Q: The target is the outer membrane protein assembly factor BamE from Shewanella: MEGREQAARIGFWGKLQSIALTAVAVMLWFGQWNDTKEAVNSAYESFVAHWTNDIEYKQISHLHVGQTKAYVTSLFGTPHVSKRSSVDTDVYYFYYGHPKYQLTLAIKDERLSGYAIVGLQPDFQAAIPYLNRTLLSDNLASYFLGVDSYFSDANNLEYYAEAHDLGKSVMFYSLILGAVNYGSLGSQDVAVIAQLNAQLDRGVDDIGGALAASRKLEPNYFAVTELAPQVMIEALLTHFEYKTLLKSQ

The starting nanobody, numbered sequentially along its chain, is: QVQLVESGGGLVQAGGSLRLSCAVSGRTSLIYTVGWFRQAPGKEREFVAGIRWKNGKTYVADSAKGRFTISRDNAKNSVYLQMDSLKPEDTALYYCAAAVNGVIGDRSRPSNYLYWGQGTQVTVSS

Predicted starting complex, target first:
């Protein structure tokens, strides 16, 4: 598709169009190509960053359960952190940091058996696999009507996550959706998760209200796996691990 | 991984008592809840009682309330099911199961438990 030459087609910001076009034409005409080339490249990079996350979404969209370890590592490189699962000792977790998201791969027998994305920014609306929906586009309750399996913590990491079997389309995969706090949730969202966990810790019999409140959170996290959902939940790094091992890169 | 081994099953007369034990080993820090389930021949697996690993809170199914008590020995990493006033309808294969890290869903649902023992038979004669 049209690249940098097409930058002139895109809407220049109207306030500056006359001056910018004139300056570019004059610089090209007088052979100041290096300065013009850098200015065009910088504007393109700013435009891509401003229109946000298409590059990241495309890269993530290449992931599918069942791919080889070799293929997925060719896409994302050497993992920043690797850990062996304590829940399923044949599984290894590969962790990748990025300013906009955190990626986890679950590798079993040289096979991508699961992967997870935590969006780190409020505009990171990655497509959720096997749904015609994105992260952060609505309350969790709008994505699925009911919840049989859910997972939550508020001690080492604040999160709420719920697992769903994908039925006819993907008979062996679970989809997990949730809200995970790697500095990515507001104080009200954290308080909702804390309230659910306080009730669970006390052993309250009727947690329906706190669960319903948790399902009003907008998901910033998804995982897809052929493994037990608990394997992917174990993969979530604690606040301390994320901050120390990935955020600092 | 977590391993669970049940013991203490046997034959007992109605009105009698039994104490089942579940020895828990492996990475016990993963455990959130330990539950007891039972399965009579031709029936679905049924929740009996459960205990939160961290704080010792217990949950007992309505069919067993007042008769069964679940407890934990932290020093031995063992969970016990004390069954009193046993009835013939309590006859079943009893399983110990563990739910791990943040699995809180319906605690009576077997699919929420990742690790299972092989079971111990309890038979209550009339």
């Amino acid at each position: 598709m049209e690249g940098r030459e097409q930058a002139a087609r895109i809407g220049f910001w109207g306030k500056l169009q006359s001056i910018a076009l004139t300056a570019v034409a004059v610089m090209l005409w007088f052979g100041q190509w290096n300065d013009t080339k850098e200015a065009v490249n910088s504007a393109y990079e700013s435009f891509v960053a401003h229109w946000t996350n298409d590059i990241e979404y495309k890269q993530i969209s290449h992931l599918h359960v069942g791919q080889t370890k070799a293929y997925v590592t060719s896409l994302f490189g050497t993992p920043h952190v690797s850990k062996r699962s304590s829940v399923d000792t044949d599984v290894y977790y590969f962790y990748y940091g990025h300013p906009k998201y955190q990626l986890t791969l679950a590798i079993k027998d040289e096979r991508l058996s699961g992967y997870a994305i935590v969006g780190l920014q409020p505009d990171f609306q990655a497509a959720i696999p096997y749904l015609n929906r994105t992260l952060l586009s609505d309350n969790l309750a709008s994505y699925f009507l009911g919840v049989d399996s859910y997972f939550s913590d508020a001690n080492n990491l604040e999160y709420y996550a719920e697992a769903h079997d994908l039925g006819k389309s993907v008979m062996f995969y679970s989809l997990i959706l949730g809200a995970v706090n790697y500095g990515s949730l507001g104080s009200q969202d954290v308080a909702v998760i804390a309230q659910l966990n306080a009730q669970l810790d006390r052993g309250v019999d009727d947690i329906g209200g706190a669960l319903a409140a948790s399902r009003k959170l907008e998901p910033n996290y998804f995982a897809v796996t052929e493994l037990a959902p608990q394997v992917m939940i174990e993969a979530l790094l604690t606040h301390f691990e994320y901050k120390t091992l990935l955020k600092s890169q | 991984q977590v391993q669970l081994v049940e013991s203490g099953g046997g034959l007992v007369q109605a009105g009698g008592s039994l104490r089942l034990s579940c020895a828990v080993s492996g990475r016990t820090s993963l455990i959130y809840t330990v539950g007891w389930f039972r399965q009579a021949p031709g029936k679905e697996r049924e929740f009996v009682a459960g205990i939160r690993w961290k704080n010792g809170k217990t949950y007992v199914a309505d069919s067993a309330k007042g008769r069964f008590t679940i407890s934990r020995d932290n020093a031995k990493n063992s969970v016990y099911l004390q069954m009193d006033s046993l009835k013939p309808e309590d006859t079943a294969l009893y399983y110990c199961a563990a739910a791990v890290n943040g699995v809180i869903g319906d605690r009576s649902r077997p699919s929420n438990y990742l690790y299972w023992g092989q079971g111990t038979q309890v038979t209550v004669s009339s």

A: All structures and outcomes here come from computation, and none reflects a measured affinity.

Q: What do the nanobody mutations R27H and K57I do?

A: Together they are predicted to improve binding. In CDR2, Lys57 rests against target Arg202, while Ile57 contacts both Arg202 and Gly203. Removing a positive charge beside an arginine may help, though neither mutation is tested alone. In CDR1, His27 only grazes target Ser86, where Arg27 sits more closely. This mutant becomes the parent sequence.

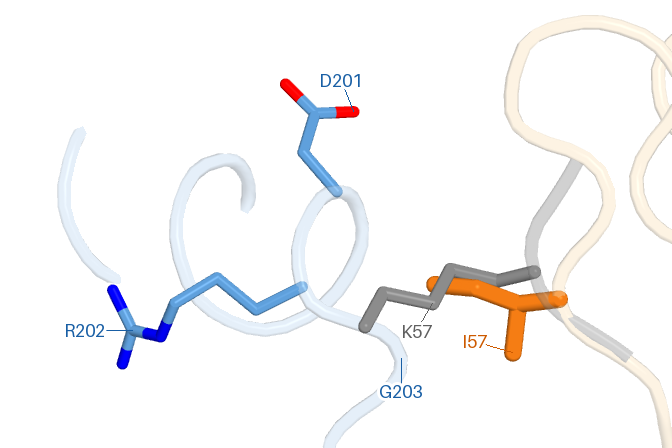
K57I beside target Asp201, Arg202 and Gly203, with the old side chain gray, the new one orange and target residues blue. Each close-up shows one of several predicted models, with close polar atoms joined by dashes; the text counts only contacts that most of the models share.

Q: What about Y59W with I104M?

A: Predicted binding is essentially unchanged, so the parent sequence stays. In CDR3, Met104 leans on target Leu200, whereas Ile104 brushes target Tyr150 and Phe151. Trp59 gives up the faint contacts of Tyr59, and binder Arg52 loses its hydrogen bond to the Leu200 backbone. Gains and losses may cancel.

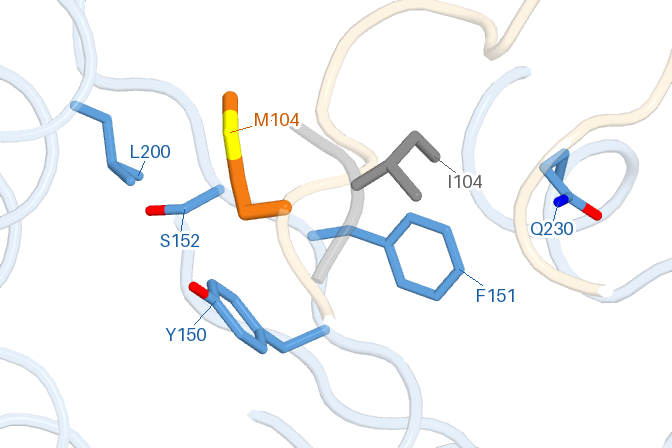
I104M with target Tyr150, Phe151 and Leu200.

Q: And S111I with L114F, both in CDR3?

A: This mutant is expected to be a stronger binder and becomes the parent sequence. Phe114 keeps the leucine's contacts with target Val87 and Gln230 and adds Ala228 and Val231, suggesting that a ring covers this mostly nonpolar patch better. Ile111, like the serine, skims target Gln230, and also brushes Ser149. Binder Asn112 gains a hydrogen bond to the backbone of target Asp148, while binder Arg109 stops packing there.

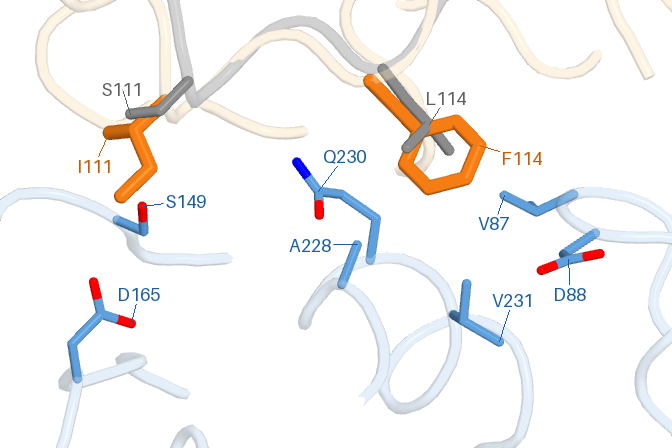
L114F and S111I among target Val87, Ser149, Ala228, Gln230 and Val231.

Q: How do V100N and R107K fare?

A: Predicted binding is far weaker, and both are dropped. In the parent sequence, Val100 lies against target Gln230 and Arg107 forms a salt bridge with target Asp205. The mutant cannot be placed reliably, so there are no new contacts to explain the loss.

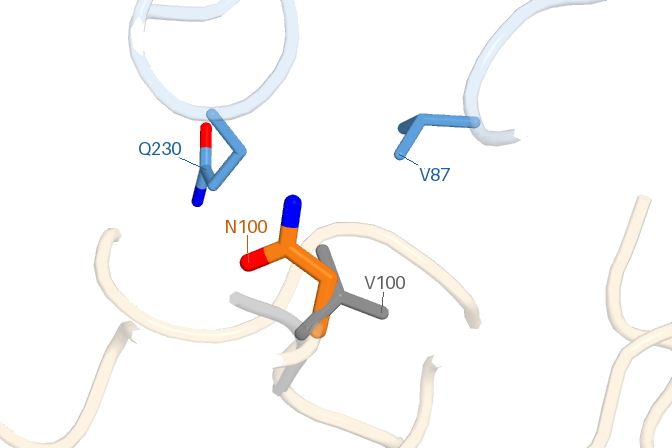
V100N near target Val87 and Gln230, with the mutant laid onto the parent's pose.

Q: What happens with Y59M, R107L and R109K?

A: They are predicted to stabilize the complex greatly, and all three enter the parent sequence. Surprisingly, salt bridges disappear: binder Arg107 with target Asp205, binder Arg109 with target Asp148, and binder Arg52 with target Asp201. Met59 and Leu107 make no lasting contact, and Lys109 merely brushes Asp148. Binder Ile57 and Phe114 also lose some packing.

In exchange, binder Ile104 reaches target Leu196, and binder Asp106 pairs backbone to backbone with Asp148. CDR3 may be seating better, but no single mutation can be credited.

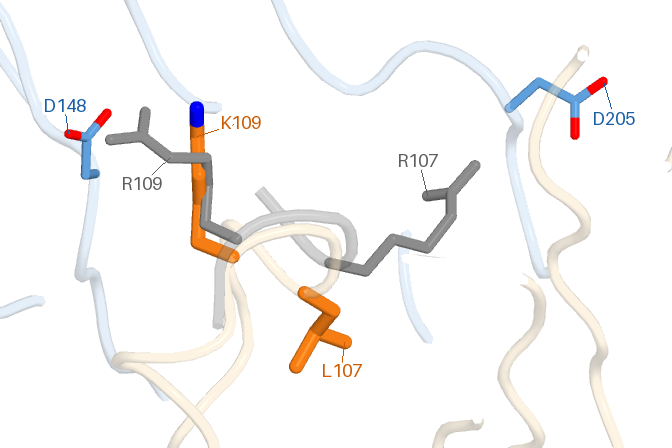
R109K and R107L with target Asp148 and Asp205.

Q: What do H27R and G102Y bring?

A: They are predicted to impair binding severely and are discarded. Arg27 hydrogen-bonds to target Ser86, and Tyr102 meets target Ile233 and Glu234. However, the backbone hydrogen bond from Gly102 to target Ser152 is gone, and binder Ile104 leaves target Leu196. Ser152 lies in a strand, which glycine may let the loop approach closely.

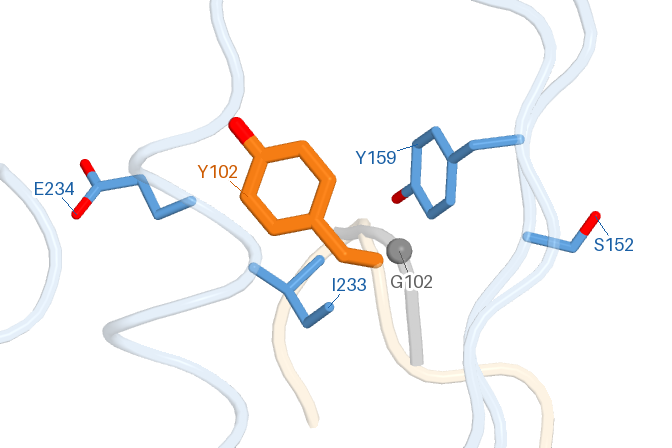
G102Y with target Ser152, Tyr159, Ile233 and Glu234.

Q: How about N55D and D106G?

A: The mutant underperforms in silico by a wide margin. Binder position 55 grazes target Asp201 either way. Gly106 removes a negative charge near target Asp148 but loses the backbone bond to it, and binder Ile104 slips off target Leu196. Added flexibility may cost more than the relieved repulsion saves. The parent sequence stays.

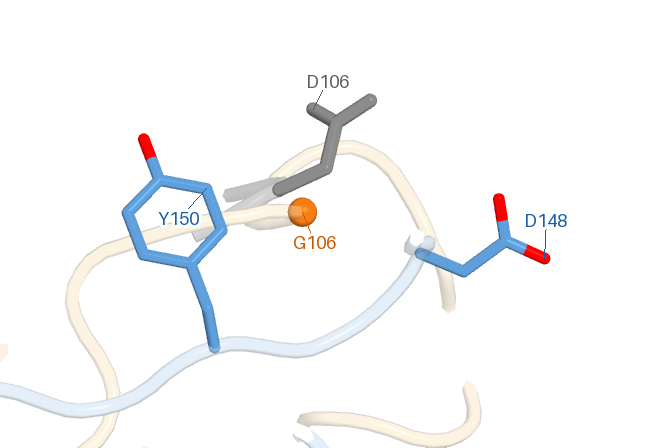
D106G beside target Asp148 and Tyr150.

Q: And V103Y with K109N?

A: Predicted binding is much weaker, so neither is kept. Val103 nestles against target Phe151 and Gln230, whereas Tyr103 only skims Tyr150 and Phe151, perhaps because the ring is too large. Asn109 is as peripheral as the lysine. Binder Arg52 regains its salt bridge, but binder Ile104 loses target Leu196 and binder Asp106 loses its backbone bond.

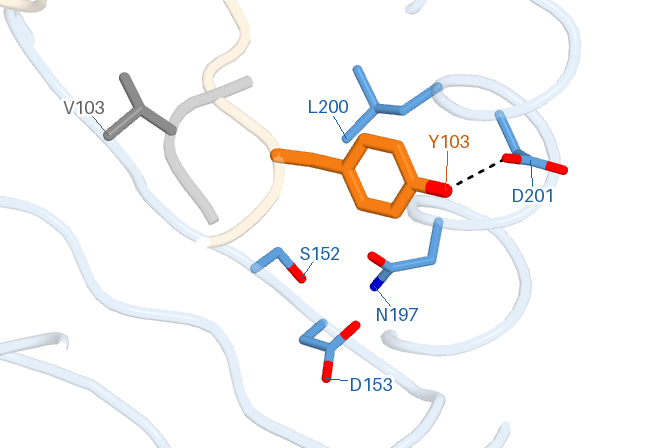
V103Y near target Ser152, Asn197 and Leu200, with the old binder laid onto the new pose.

Q: What comes of N112S and F114W?

A: The pair is predicted to destabilize the complex greatly and is set aside. In the parent sequence, Asn112 hydrogen-bonds to target Ser149 and the Asp148 backbone, and Phe114 covers target Val87, Ala228 and Val231. Serine may be too short or tryptophan too bulky, but the mutant has no dependable pose to check this against.

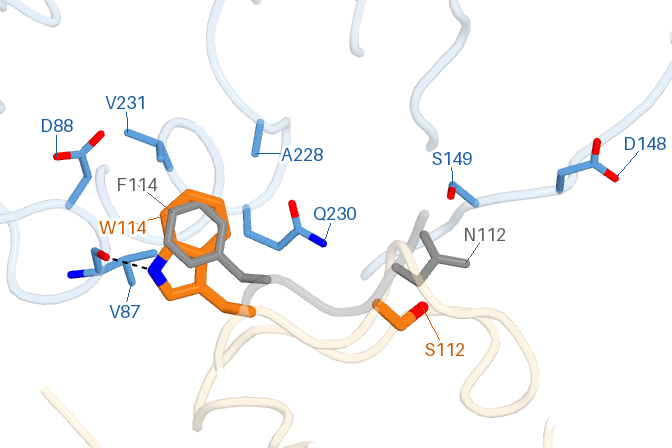
F114W and N112S with target Val87, Asp148, Ser149, Ala228 and Val231.

Q: What about G105T, N112R and Y113F?

A: This is expected to be a far weaker binder, and the parent sequence stands. Gly105 bonds backbone to backbone with target Tyr150, Asn112 holds target Asp148 and Ser149, and Tyr113 lightly meets target Gln230. Disturbing either of the first two could be costly, though the mutant's placement is too uncertain to tell.

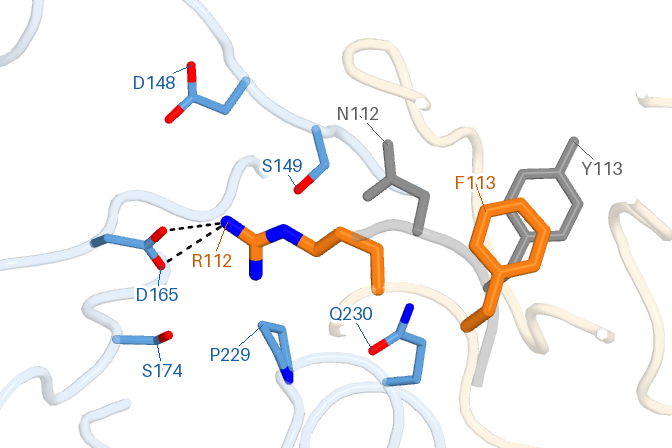
N112R and Y113F near target Asp148, Ser149 and Gln230.

Q: How does I104V with N112T compare?

A: It underperforms heavily in silico and is dropped. Ile104 shares a backbone bond with target Tyr150 and contacts Tyr150, Phe151, Ser152, Leu196 and Leu200, spanning strand and helix. The smaller Val104 packs only against Leu200, with a backbone bond to Ser152 instead. Thr112 loses the asparagine's hydrogen bonds. The pose shifts, and binder Gln1 releases target Ser86 and Thr89.

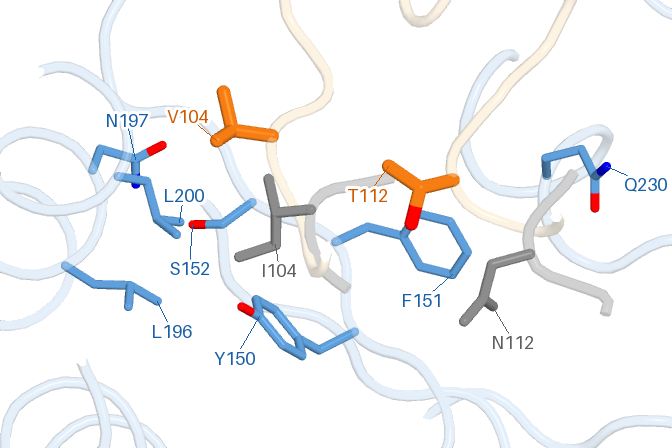
I104V and N112T with target Tyr150, Phe151, Ser152, Leu196 and Leu200.

Q: And L30Y, I57L and I104L?

A: Predicted binding is far weaker, and none is retained. Leu30 in CDR1 lies against target Ser86 and Val87, while Tyr30 only brushes Glu234. Leu57 loosens the contact with target Gly203. Leu104 keeps backbone bonding to target Tyr150 but misses Phe151 and Leu196, so side-chain shape may matter as well as hydrophobicity.

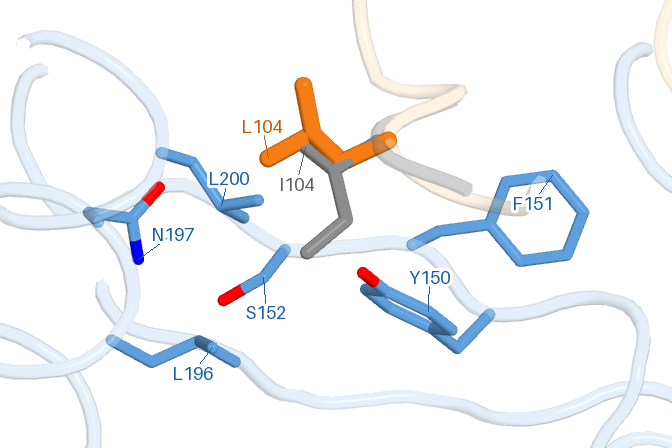
I104L among target Tyr150, Phe151, Leu196 and Leu200.

Q: What do G102R and G105D do?

A: They are predicted to impair binding greatly and are not adopted. Arg102 looks productive, keeping the backbone bond to target Ser152 and adding salt bridges to Asp153 and Asp201 and a hydrogen bond to Asn197. Yet Asp105 lacks the glycine's backbone bond to target Tyr150, and binder Asp106 loses its own to target Asp148. The new side-chain contacts apparently cannot replace that pairing.

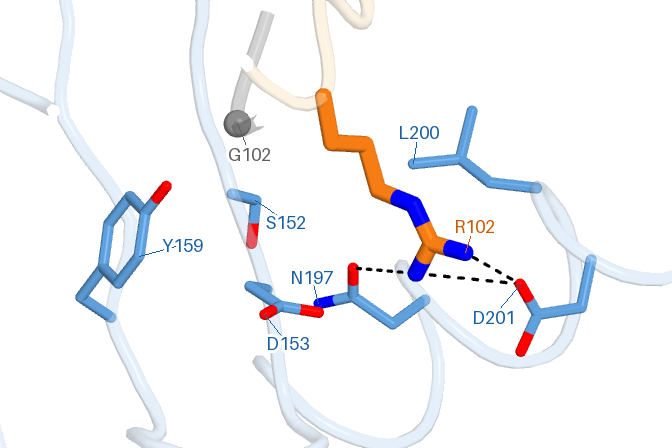
G102R with target Ser152, Asp153, Asn197 and Asp201.

Q: What about I57K with G105Y?

A: A much weaker binder is expected, leaving the parent sequence unchanged. Lys57 stays against target Gly203, bonds to its backbone and forms a salt bridge with target Asp205. Tyr105, however, only grazes target Tyr150, without the backbone bond. Binder Gly102 loses its bond too, and binder Ile104 loses packing, suggesting that bulk at 105 pries the loop off the strand.

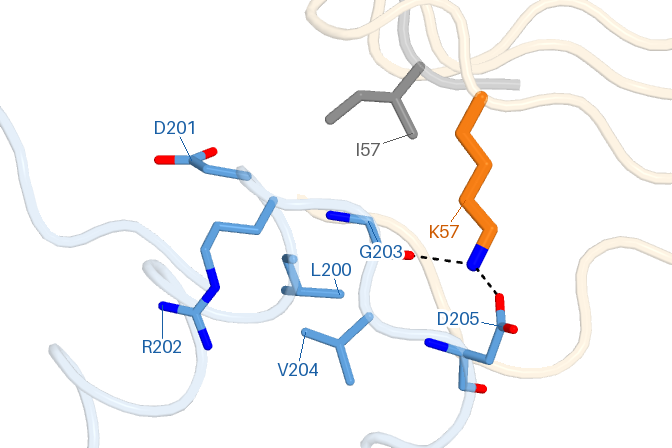
I57K beside target Arg202, Gly203 and Asp205.

Q: How do Y32M and V103L fare?

A: They are predicted to destabilize the complex severely, so both are discarded. Met32 in CDR1 loses the tyrosine's slight contact with target Leu200, and binder Arg52 loses its bond to that residue's backbone. Leu103 retains target Phe151 but not Gln230. These modest changes do not fully explain so large a drop.

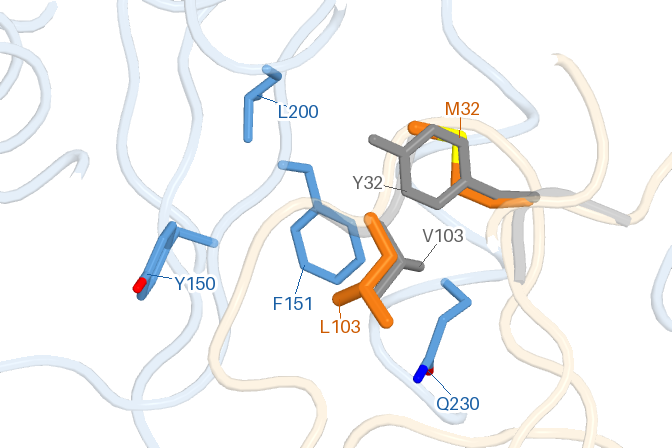
V103L and Y32M with target Phe151, Leu200 and Gln230.

Q: And Y32K with R52K?

A: Predicted binding is weaker, and the parent sequence stays. Neither lysine holds a consistent contact, whereas Tyr32 brushes target Leu200 and Arg52 hydrogen-bonds to its backbone. Lysine may lack the reach or geometry of arginine's guanidinium group. Binder Ile57, Val100 and Val103 also lose packing.

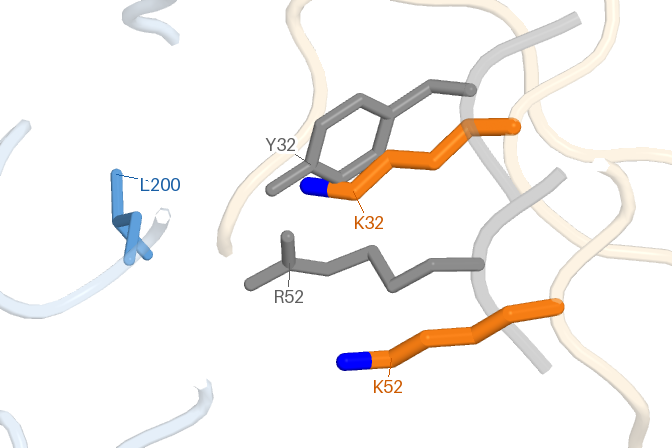
R52K and Y32K near target Leu200.

Q: What happens with I57L, G102Q and V103P?

A: The mutant underperforms greatly in silico and is not kept. Gln102 contacts target Tyr159 and Ile233, while Pro103 takes over the backbone bond to target Ser152 and leaves Phe151 and Gln230. Binder Ile104 loses its bond and packing with target Tyr150, as if the loop slips out of register. Leu57 only skims target Asp201 to Gly203.

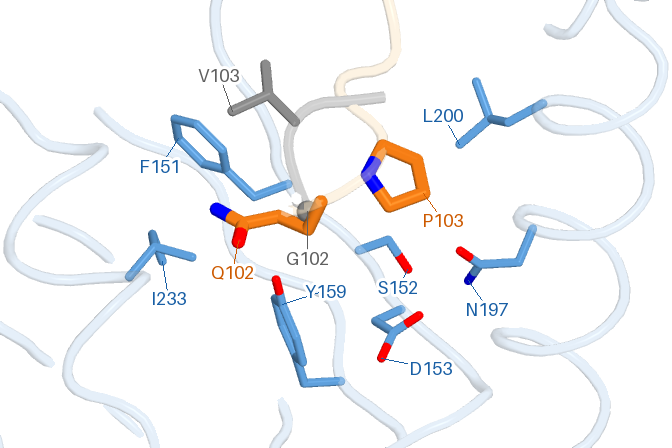
V103P and G102Q with target Ser152, Tyr159, Leu200 and Ile233, with the old binder laid onto the new pose.

Q: Which design is best overall?

A: The one carrying R27H, K57I, Y59M, R107L, R109K, S111I and L114F. Its predicted binding is far stronger than the starting nanobody's, and its interface is modelled with confidence: QVQLVESGGGLVQAGGSLRLSCAVSGHTSLIYTVGWFRQAPGKEREFVAGIRWKNGITMVADSAKGRFTISRDNAKNSVYLQMDSLKPEDTALYYCAAAVNGVIGDLSKPINYFYWGQGTQVTVSS

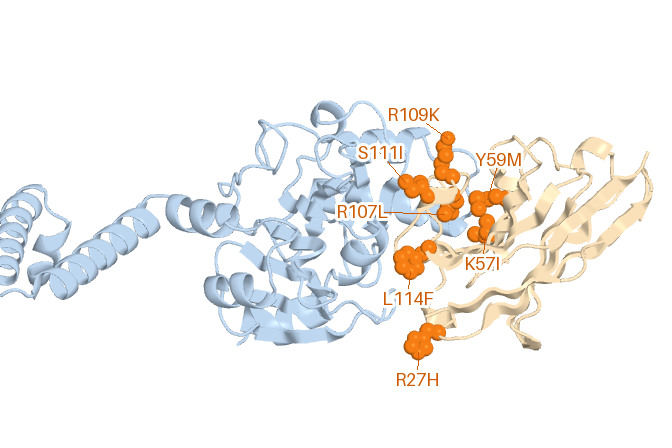
The final complex, with the target pale blue, the binder pale orange and side chains that differ from the start as orange spheres.

Q: What does this target want from a binder?

A: The predictions favor a CDR3 whose backbone pairs with target Ser152, Tyr150 and Asp148, through binder Gly102, Ile104, Gly105 and Asp106. They favor glycines at 102 and 105, a compact valine at 103, and an isoleucine at 104 reaching target Leu196 and Leu200. Further along, they favor the amide of Asn112 for target Asp148 and Ser149, and the ring of Phe114 for target Val87, Ala228 and Val231.

Around this core, binder Gln1, Leu30, Val100 and Tyr115 hold the target loop from Ser86 to Thr89, while binder Arg52 and Ile57 meet target Leu200 and Gly203.

Because the mutations come in groups, these preferences are inferences. The predictions argue against replacing those glycines, reshaping Val103 or Ile104, exchanging Asn112, or gaining salt bridges at the expense of backbone pairing.